User: The target is the crossover junction endodeoxyribonuclease RuvC from Nitratidesulfovibrio vulgaris. How does a minibinder cover a mostly helical site where greasy side chains lie among charged and polar ones?

Target: MAASVTVIGIDPGSQCTGWGIVREASGVLTLVNCGAIRPKGADFAARLGDLYRQLADVVRAHTPDEAAVEDVHAAQNVATALKLGQARGVVVAACAAHGVPVIDYRPSVIKKALVGTGRAEKEQVGYMVGQVLGVRPDWKLDTGDALAAAICHLNQRRLTRLAGLA

Starting binder: LEELIRRLRAFGQHFSIKNVARAYRHLKELRRTGAAERAEDPEREARRIERMIAFFRDLLEEHGVTEEQAELLAAL

A model of the two together, with the target as the first chain:
């Protein structure tokens, strides 16, 4: 029986969190599902609760083996950085509550894995996601960054296995 | 071709460069078939396709991948 692994990639945002699920079997990467969560609520706390519930539902439905989360970098101001950190904490909690290990990836690492350079722009990364997964490219793919994180993680897993065989 | 693949694997770039070659091939096909003419703003889309072609071509060239080698990589 051929081994497979399923990874959820997550791009946390204060107002929109992208997620994408990629499966690797026999060296082939397949898009399983993807989506965006735009949490609802009367205040920020309620929206964090809604984010948790929706992401937990995704994790429960797909039972990924691991989660790849894009690391948060400098925000334009402290208030924005705090909100991103809180959203990221909810994402990590939803994964951890379901026994899914979380691995962080810097944006430059994700870009290099997808395009071969850490200087790639979102448009190039999104296009490459479509090429890697065998889906029609869409320059406006909203979940591209989340899927890119998943692909990056799967690439890292492959490199780790190759190094271990040396 | 096997020599190129071996070199790329030694530097951990085989996965990304093969995918760049596939992207380059696909973008050239979109240009050849006039796919931009179906877009809401055809001139803007055509310029976007050309920018993407140039970007991926430059990456392939930076890694020493010729046009012929890129076609072979894209086929794998």
């Amino acid at each position: 029986m051929a081994a497979s692994v399923t990874v959820i990639g997550i791009d946390p945002g204060s107002q929109c969190t992208g997620w994408g699920i990629v499966r690797e079997a026999s060296g082939v990467l397949t898009l399983v599902n993807c989506g965006a969560i735009r949490p609802k609520g009367a205040d920020f706390a309620a929206r964090l609760g809604d984010l948790y519930r929706q992401l937990a539902d995704v994790v429960r439905a797909h039972t990924p083996d691991e989660a790849a989360v894009e690391d948060v970098h400098a925000a334009q101001n402290v208030a924005t950085a705090l909100k991103l950190g809180q959203a990221r904490g909810v994402v990590v909690a939803a994964c951890a509550a379901h026994g899914v290990p979380v691995i962080d990836y810097r944006p430059s690492v994700i870009k290099k894995a997808l395009v071969g350079t850490g200087r790639a722009e979102k448009e190039q990364v999104g296009y490459m996601v479509g090429q890697v997964l065998g889906v029609r490219p869409d320059w406006k793919l909203d979940t591209g960054d989340a899927l890119a994180a998943a692909i990056c993680h799967l690439n890292q897993r492959r490199l780790t296995r190759l190094a271990g065989l040396a | 071709l096997e020599e190129l693949i071996r070199r790329l694997r030694a530097f951990g770039q085989h996965f990304s460069i093969k995918n760049v070659a596939r992207a380059y091939r696909h973008l050239k096909e979109l240009r050849r078939t006039g796919a931009a003419e179906r877009a809401e703003d055809p001139e803007r889309e055509a310029r976007r396709i050309e920018r993407m072609i140039a970007f991926f071509r430059d990456l392939l060239e930076e890694h020493g991948v010729t046009e012929e080698q890129a076609e072979l990589l894209a086929a794998l």

Model: It has to bury nonpolar surface without stranding polar groups. The binder has 76 residues, so every number above 100 here belongs to the target. Initially, Ala23, His26 and Leu27 on binder helix 2 gather around target Tyr127, joined by Met52 and Phe56 on helix 3, while Arg48 pairs with Glu123. All structures and outcomes here are computed, and real binding may differ.

User: With the start as the reference, what do S16D and F55Y do in the first round?

Model: The pair ranks worse. Ser16 only brushes the target stretch from Lys112 to Gly116, while Phe55 rests against Val115, Ala120 and Gln124. Added polarity may be costly here, but the variant has no reliable pose to explain the result.

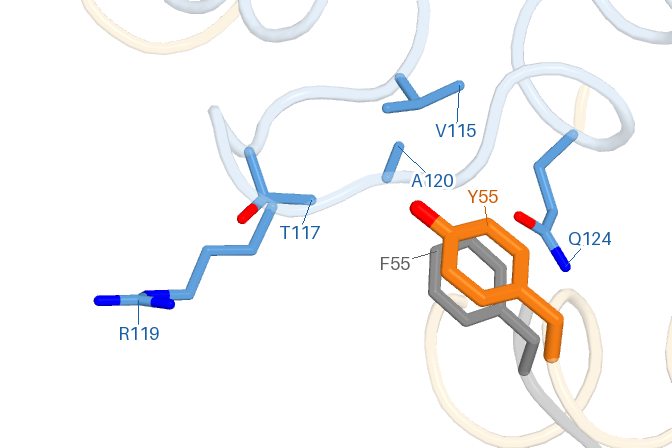
F55Y near target Val115, Ala120 and Gln124, with the old side chain gray, the new one orange and target residues blue. Throughout, dashed lines are the polar contacts of just the one model drawn; the description keeps to bonds found in a majority of the models.

User: What about E45Y?

Model: It is predicted to be damaging. Glu45, on helix 3, has no lasting target contact, and the variant cannot be placed confidently, so contacts offer no explanation.

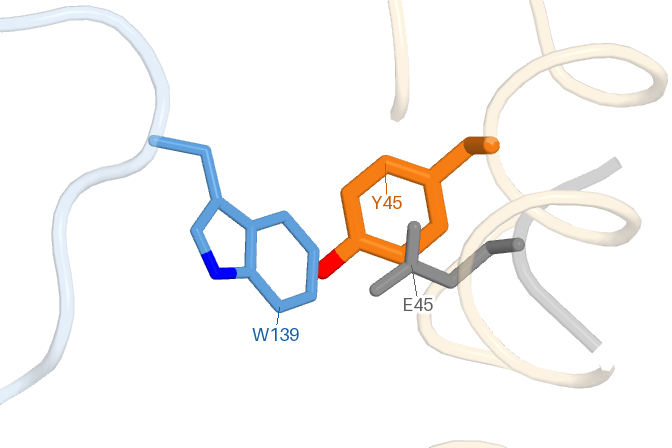
E45Y with target Trp139.

User: And M52V with F55Y?

Model: This ranks far worse, with an uncertain pose. Met52 normally reaches Glu123 and Tyr127, which a short, branched valine may struggle to do. Both variants containing F55Y lose, though neither isolates it.

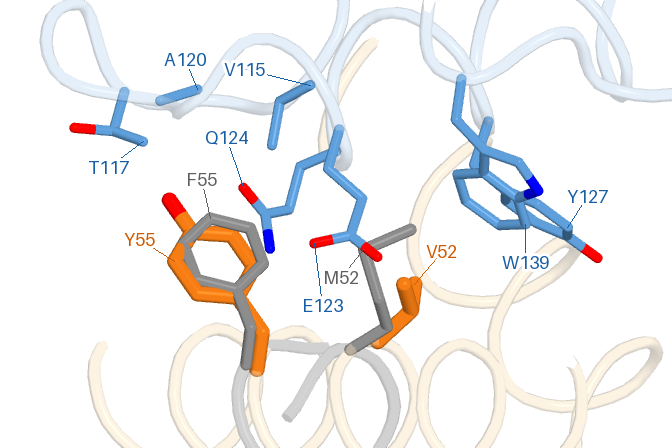
M52V and F55Y with target Val115, Glu123, Gln124 and Tyr127.

User: How does L59V fare?

Model: The modelled interface improves greatly, making this the reference. On helix 3, Leu59 touches Val115 and Thr117, whereas valine meets Gly116 in the target loop. Helix 2 also gains contacts: Phe15 with Leu159, Ser16 with Ala113, and Ala23 with Met128. The shorter side chain may let the binder settle closer.

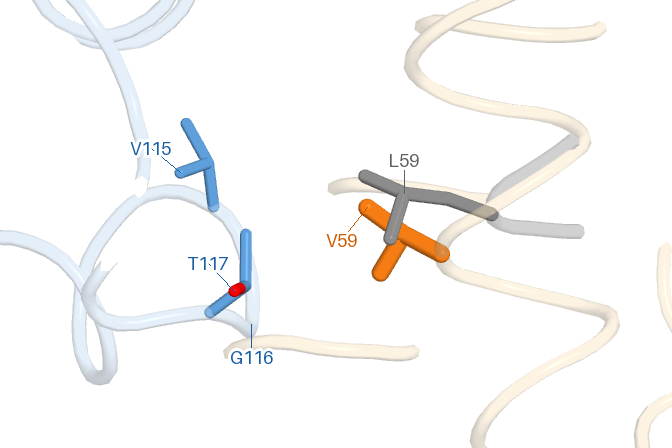
L59V beside target Val115, Gly116 and Thr117.

User: What happens with S16A and L27F?

Model: Together they are expected to enhance affinity, and both are kept. Ala16 merely grazes Ala113, where serine packed, and Phe27 retains leucine's contact with Tyr127, now between aromatic side chains. Phe15 moves from Arg158 and Leu159 to Val132, Ile151 and Asn155, while Ala23 leaves Met128. Neither mutation can take sole credit.

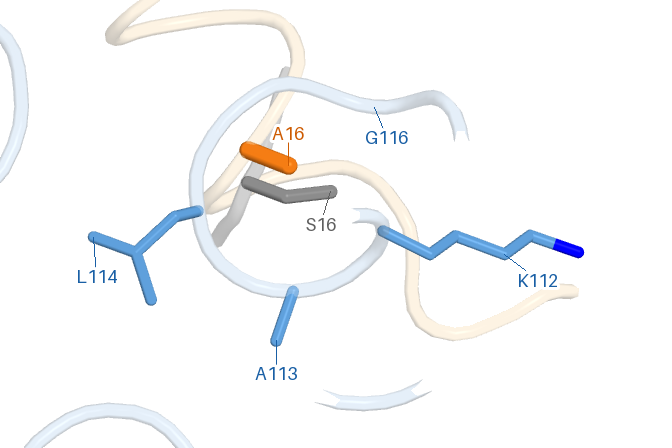
S16A near target Lys112, Ala113, Leu114 and Gly116.

User: And G12A?

Model: It ranks worse. In this binder loop, alanine rests on Leu159, which glycine only skims, and Leu8 gains Ala163. However, Phe15 loses Val132 and Ile151, suggesting that the new contacts displace more valuable ones.

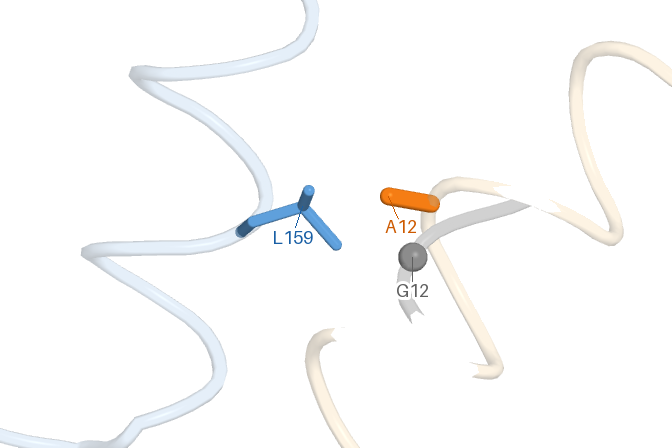
G12A beside target Leu159.

User: What do N19S and R48G do?

Model: The modelled interface deteriorates sharply. Ser19 keeps asparagine's contact with Met128 and adds a backbone hydrogen bond to Gln131. Gly48 gives up arginine's packing and salt bridge with Glu123 and may loosen helix 3, a plausible but unisolated cause.

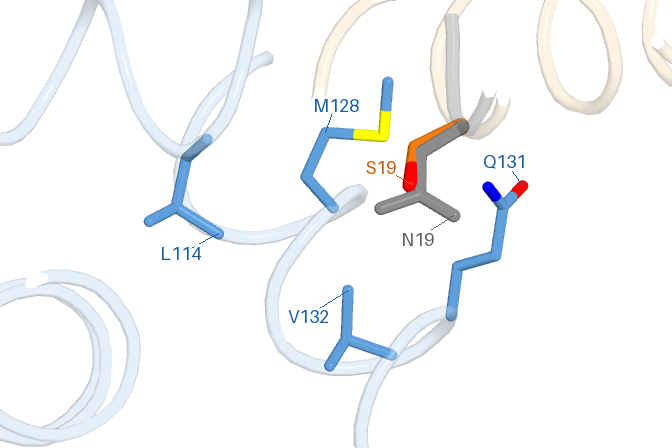
N19S with target Met128, Gln131 and Val132.

User: How about F15Y with V20I?

Model: They are predicted to be very damaging. Ile20 touches Val115 as valine does, but Tyr15 loses phenylalanine's hold on Val132, Ile151 and Asn155. That largely nonpolar patch may not accommodate a hydroxyl, although isoleucine's extra bulk could also matter.

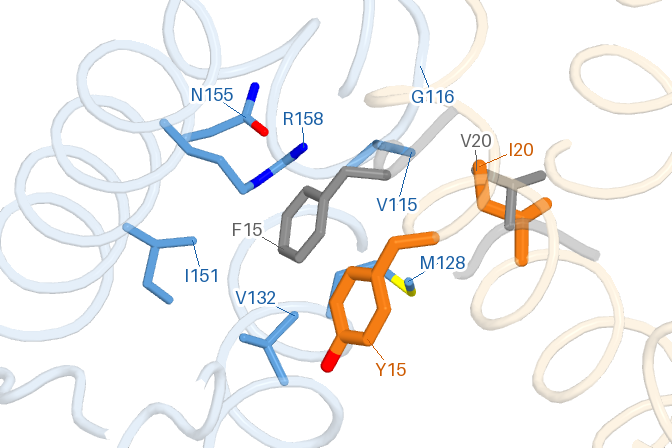
F15Y and V20I with target Val115, Val132, Ile151 and Asn155.

User: And H14D with E62F?

Model: This pair ranks better and becomes the reference. His14 has no steady partner, whereas Asp14 forms a salt bridge with Arg158, although binder Arg9 now lies near that positive charge too. Phe62 surrenders glutamate's bridge to Arg119 without finding another partner. Elsewhere, Ala16 gains Ala113, Asn19 gains a backbone hydrogen bond to Gln131, and His63 stops packing against Gly116. The new charge pair may outweigh the lost one.

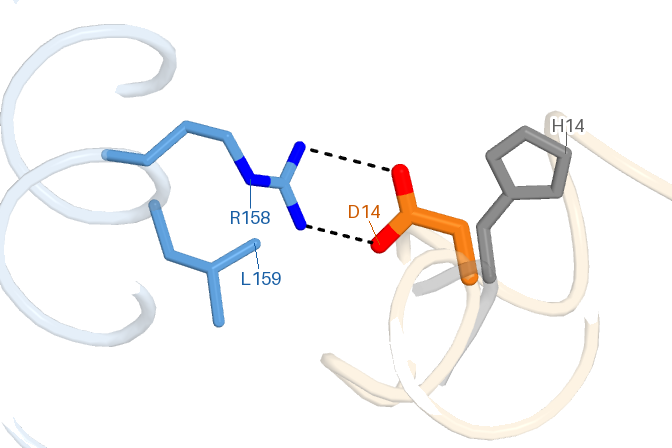
H14D near target Arg158 and Leu159.

User: What does A16K do?

Model: It is expected to reduce affinity greatly. Lysine trades alanine's packing against Ala113 for a hydrogen bond to the Lys112 backbone. Asp14 loses Arg158 and Phe15 loses Ile151, as though the long side chain displaces this end of helix 2.

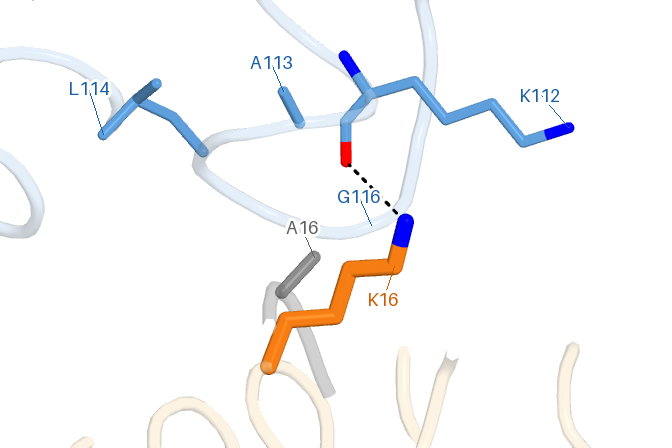
A16K beside target Lys112 and Ala113.

User: And A16I?

Model: That also ranks far worse. Isoleucine reaches beyond Ala113 to Leu114 and Val115, but Phe15 loses Ile151 and Asn155. With both charged and nonpolar replacements losing, size is the likely constraint.

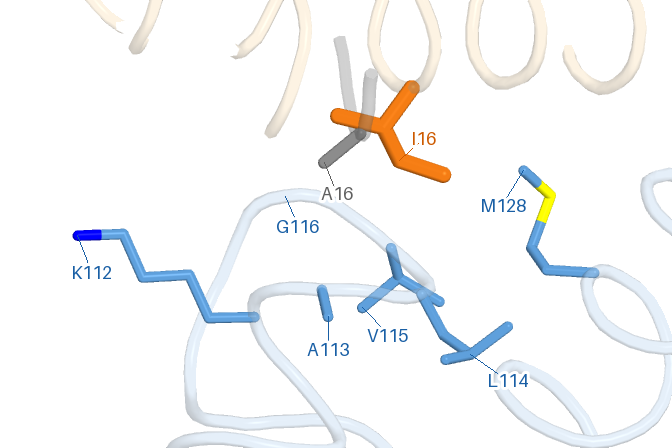
A16I with target Ala113, Leu114 and Val115.

User: What about D14F with V20S?

Model: The modelled interface deteriorates. Phe14 finds nothing to replace the Arg158 salt bridge. Ser20 exchanges nonpolar contact with Val115 for a hydrogen bond to its backbone, which may not repay the cost of shedding water. Phe56 gains Val115 and Gln124, but Asn19 loses its bond to Gln131.

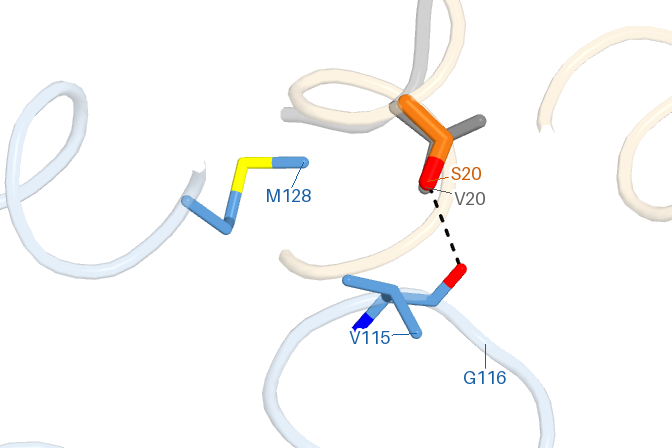
V20S near target Val115, Gly116 and Met128.

User: How do R9L and D14P fare?

Model: A large drop in affinity is predicted. Leu9, on helix 1, removes the like charge near Arg158 but scarcely reaches Leu159 and Leu162. Pro14 touches Leu159, forfeits the salt bridge and may distort helix 2. Phe15 slides from Val132 and Ile151 to Arg158 and Leu159.

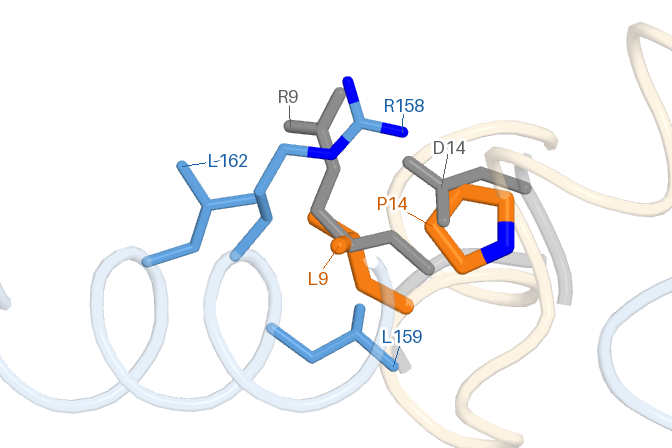
R9L and D14P with target Arg158, Leu159 and Leu162.

User: And V20D with R51Y?

Model: They rank far worse, and the binder shifts position. Asp20 abandons Val115 and only brushes Leu162, while Tyr51 meets Met128 and Val132 in place of arginine's salt bridge with Glu123. Charging a nonpolar contact and removing a charge pair could each unsettle the old pose.

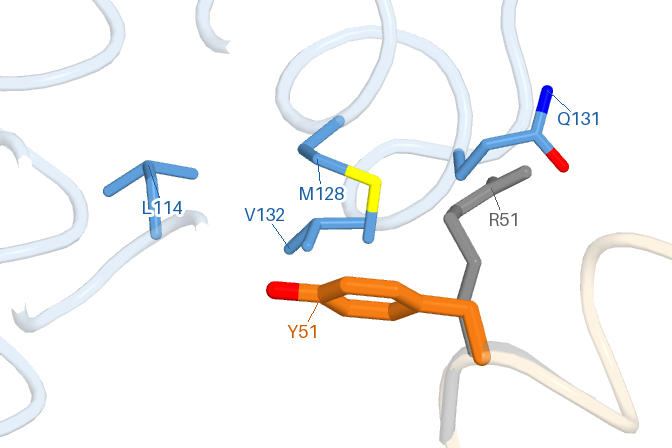
R51Y near target Met128 and Val132, with the old binder laid onto the new pose.

User: What happens with I17G?

Model: It is predicted to be highly damaging. Ile17 hardly reaches Gly116 and glycine has no steady contact, yet Asp14 loses Arg158 and Ala16 loses Ala113. Glycine's flexibility may weaken the helix that positions them.

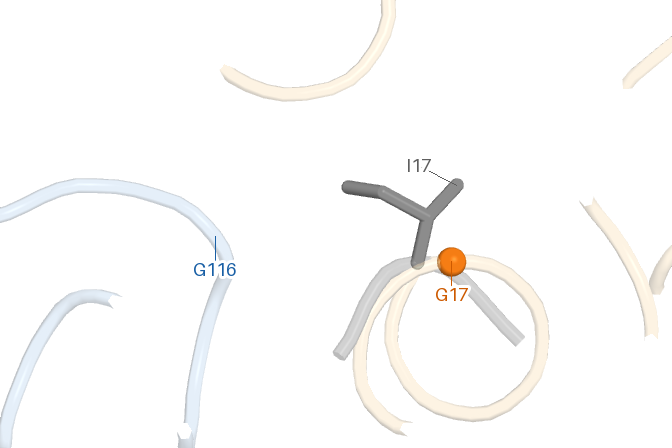
I17G near target Gly116.

User: How about Q13Y with N19H?

Model: The modelled interface deteriorates markedly. Tyr13 keeps Lys112 and adds Gly116, while His19 keeps Met128 and adds Val132. However, positions 19 and 23 lose their backbone hydrogen bonds to Gln131, perhaps because the rings hinder a close approach.

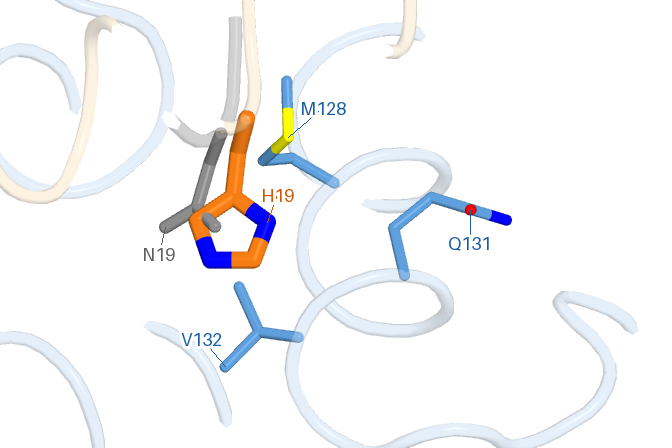
N19H with target Met128, Gln131 and Val132.

User: And F27V with R51E?

Model: These are expected to reduce affinity. The smaller Val27 still touches Tyr127, but Ala23 and His26 lose it, even as Val20 and Ala23 gain Met128. Glu51 loses the bridge to Glu123 and may repel it.

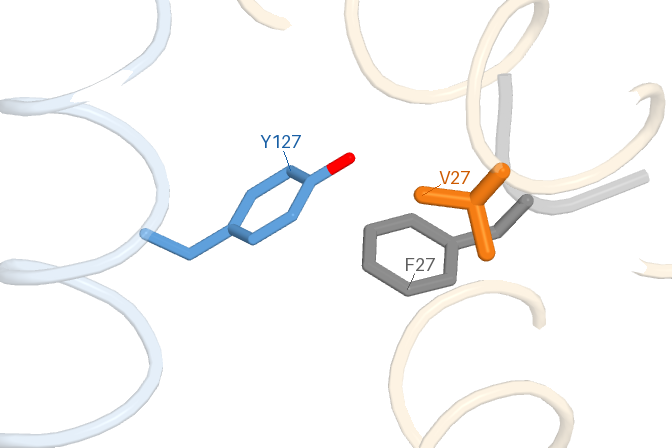
F27V beside target Tyr127.

User: Which design ranks best overall?

Model: The reference carrying H14D, S16A, L27F, L59V and E62F ranks far better than the start, with a confidently predicted interface.

Its sequence: LEELIRRLRAFGQDFAIKNVARAYRHFKELRRTGAAERAEDPEREARRIERMIAFFRDVLEFHGVTEEQAELLAAL

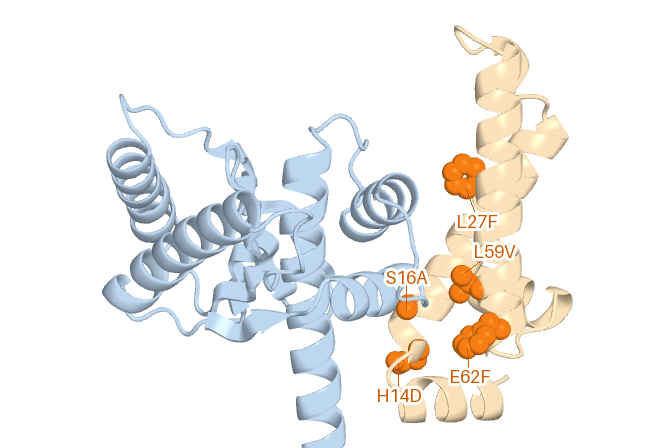
The final complex, with the target pale blue, the binder pale orange and side chains that differ from the start as orange spheres.

User: What does this target want from a binder?

Model: The predictions favor closely fitted nonpolar contacts supported by charge pairs. On helix 2, that means phenylalanine at 15 against Val132 and Ile151, a small residue at 16, valine at 20 against Val115, and possibly an aromatic at 27 beside Tyr127. Asn19 and Ala23 supply backbone hydrogen bonds to Gln131. On helix 3, Met52, Phe55 and Phe56 cover the surface around Gln124, Tyr127 and Met128, and compact Val59 suits the target loop.

The favored charges are an acid at 14 facing Arg158 and arginines at 48 and 51 facing Glu123, though that evidence comes from paired mutations. The predictions argue against bulk at 16, glycine or proline in the contacting helices, added polarity at 15, 20 or 55, and new contacts that pull Phe15 off its patch.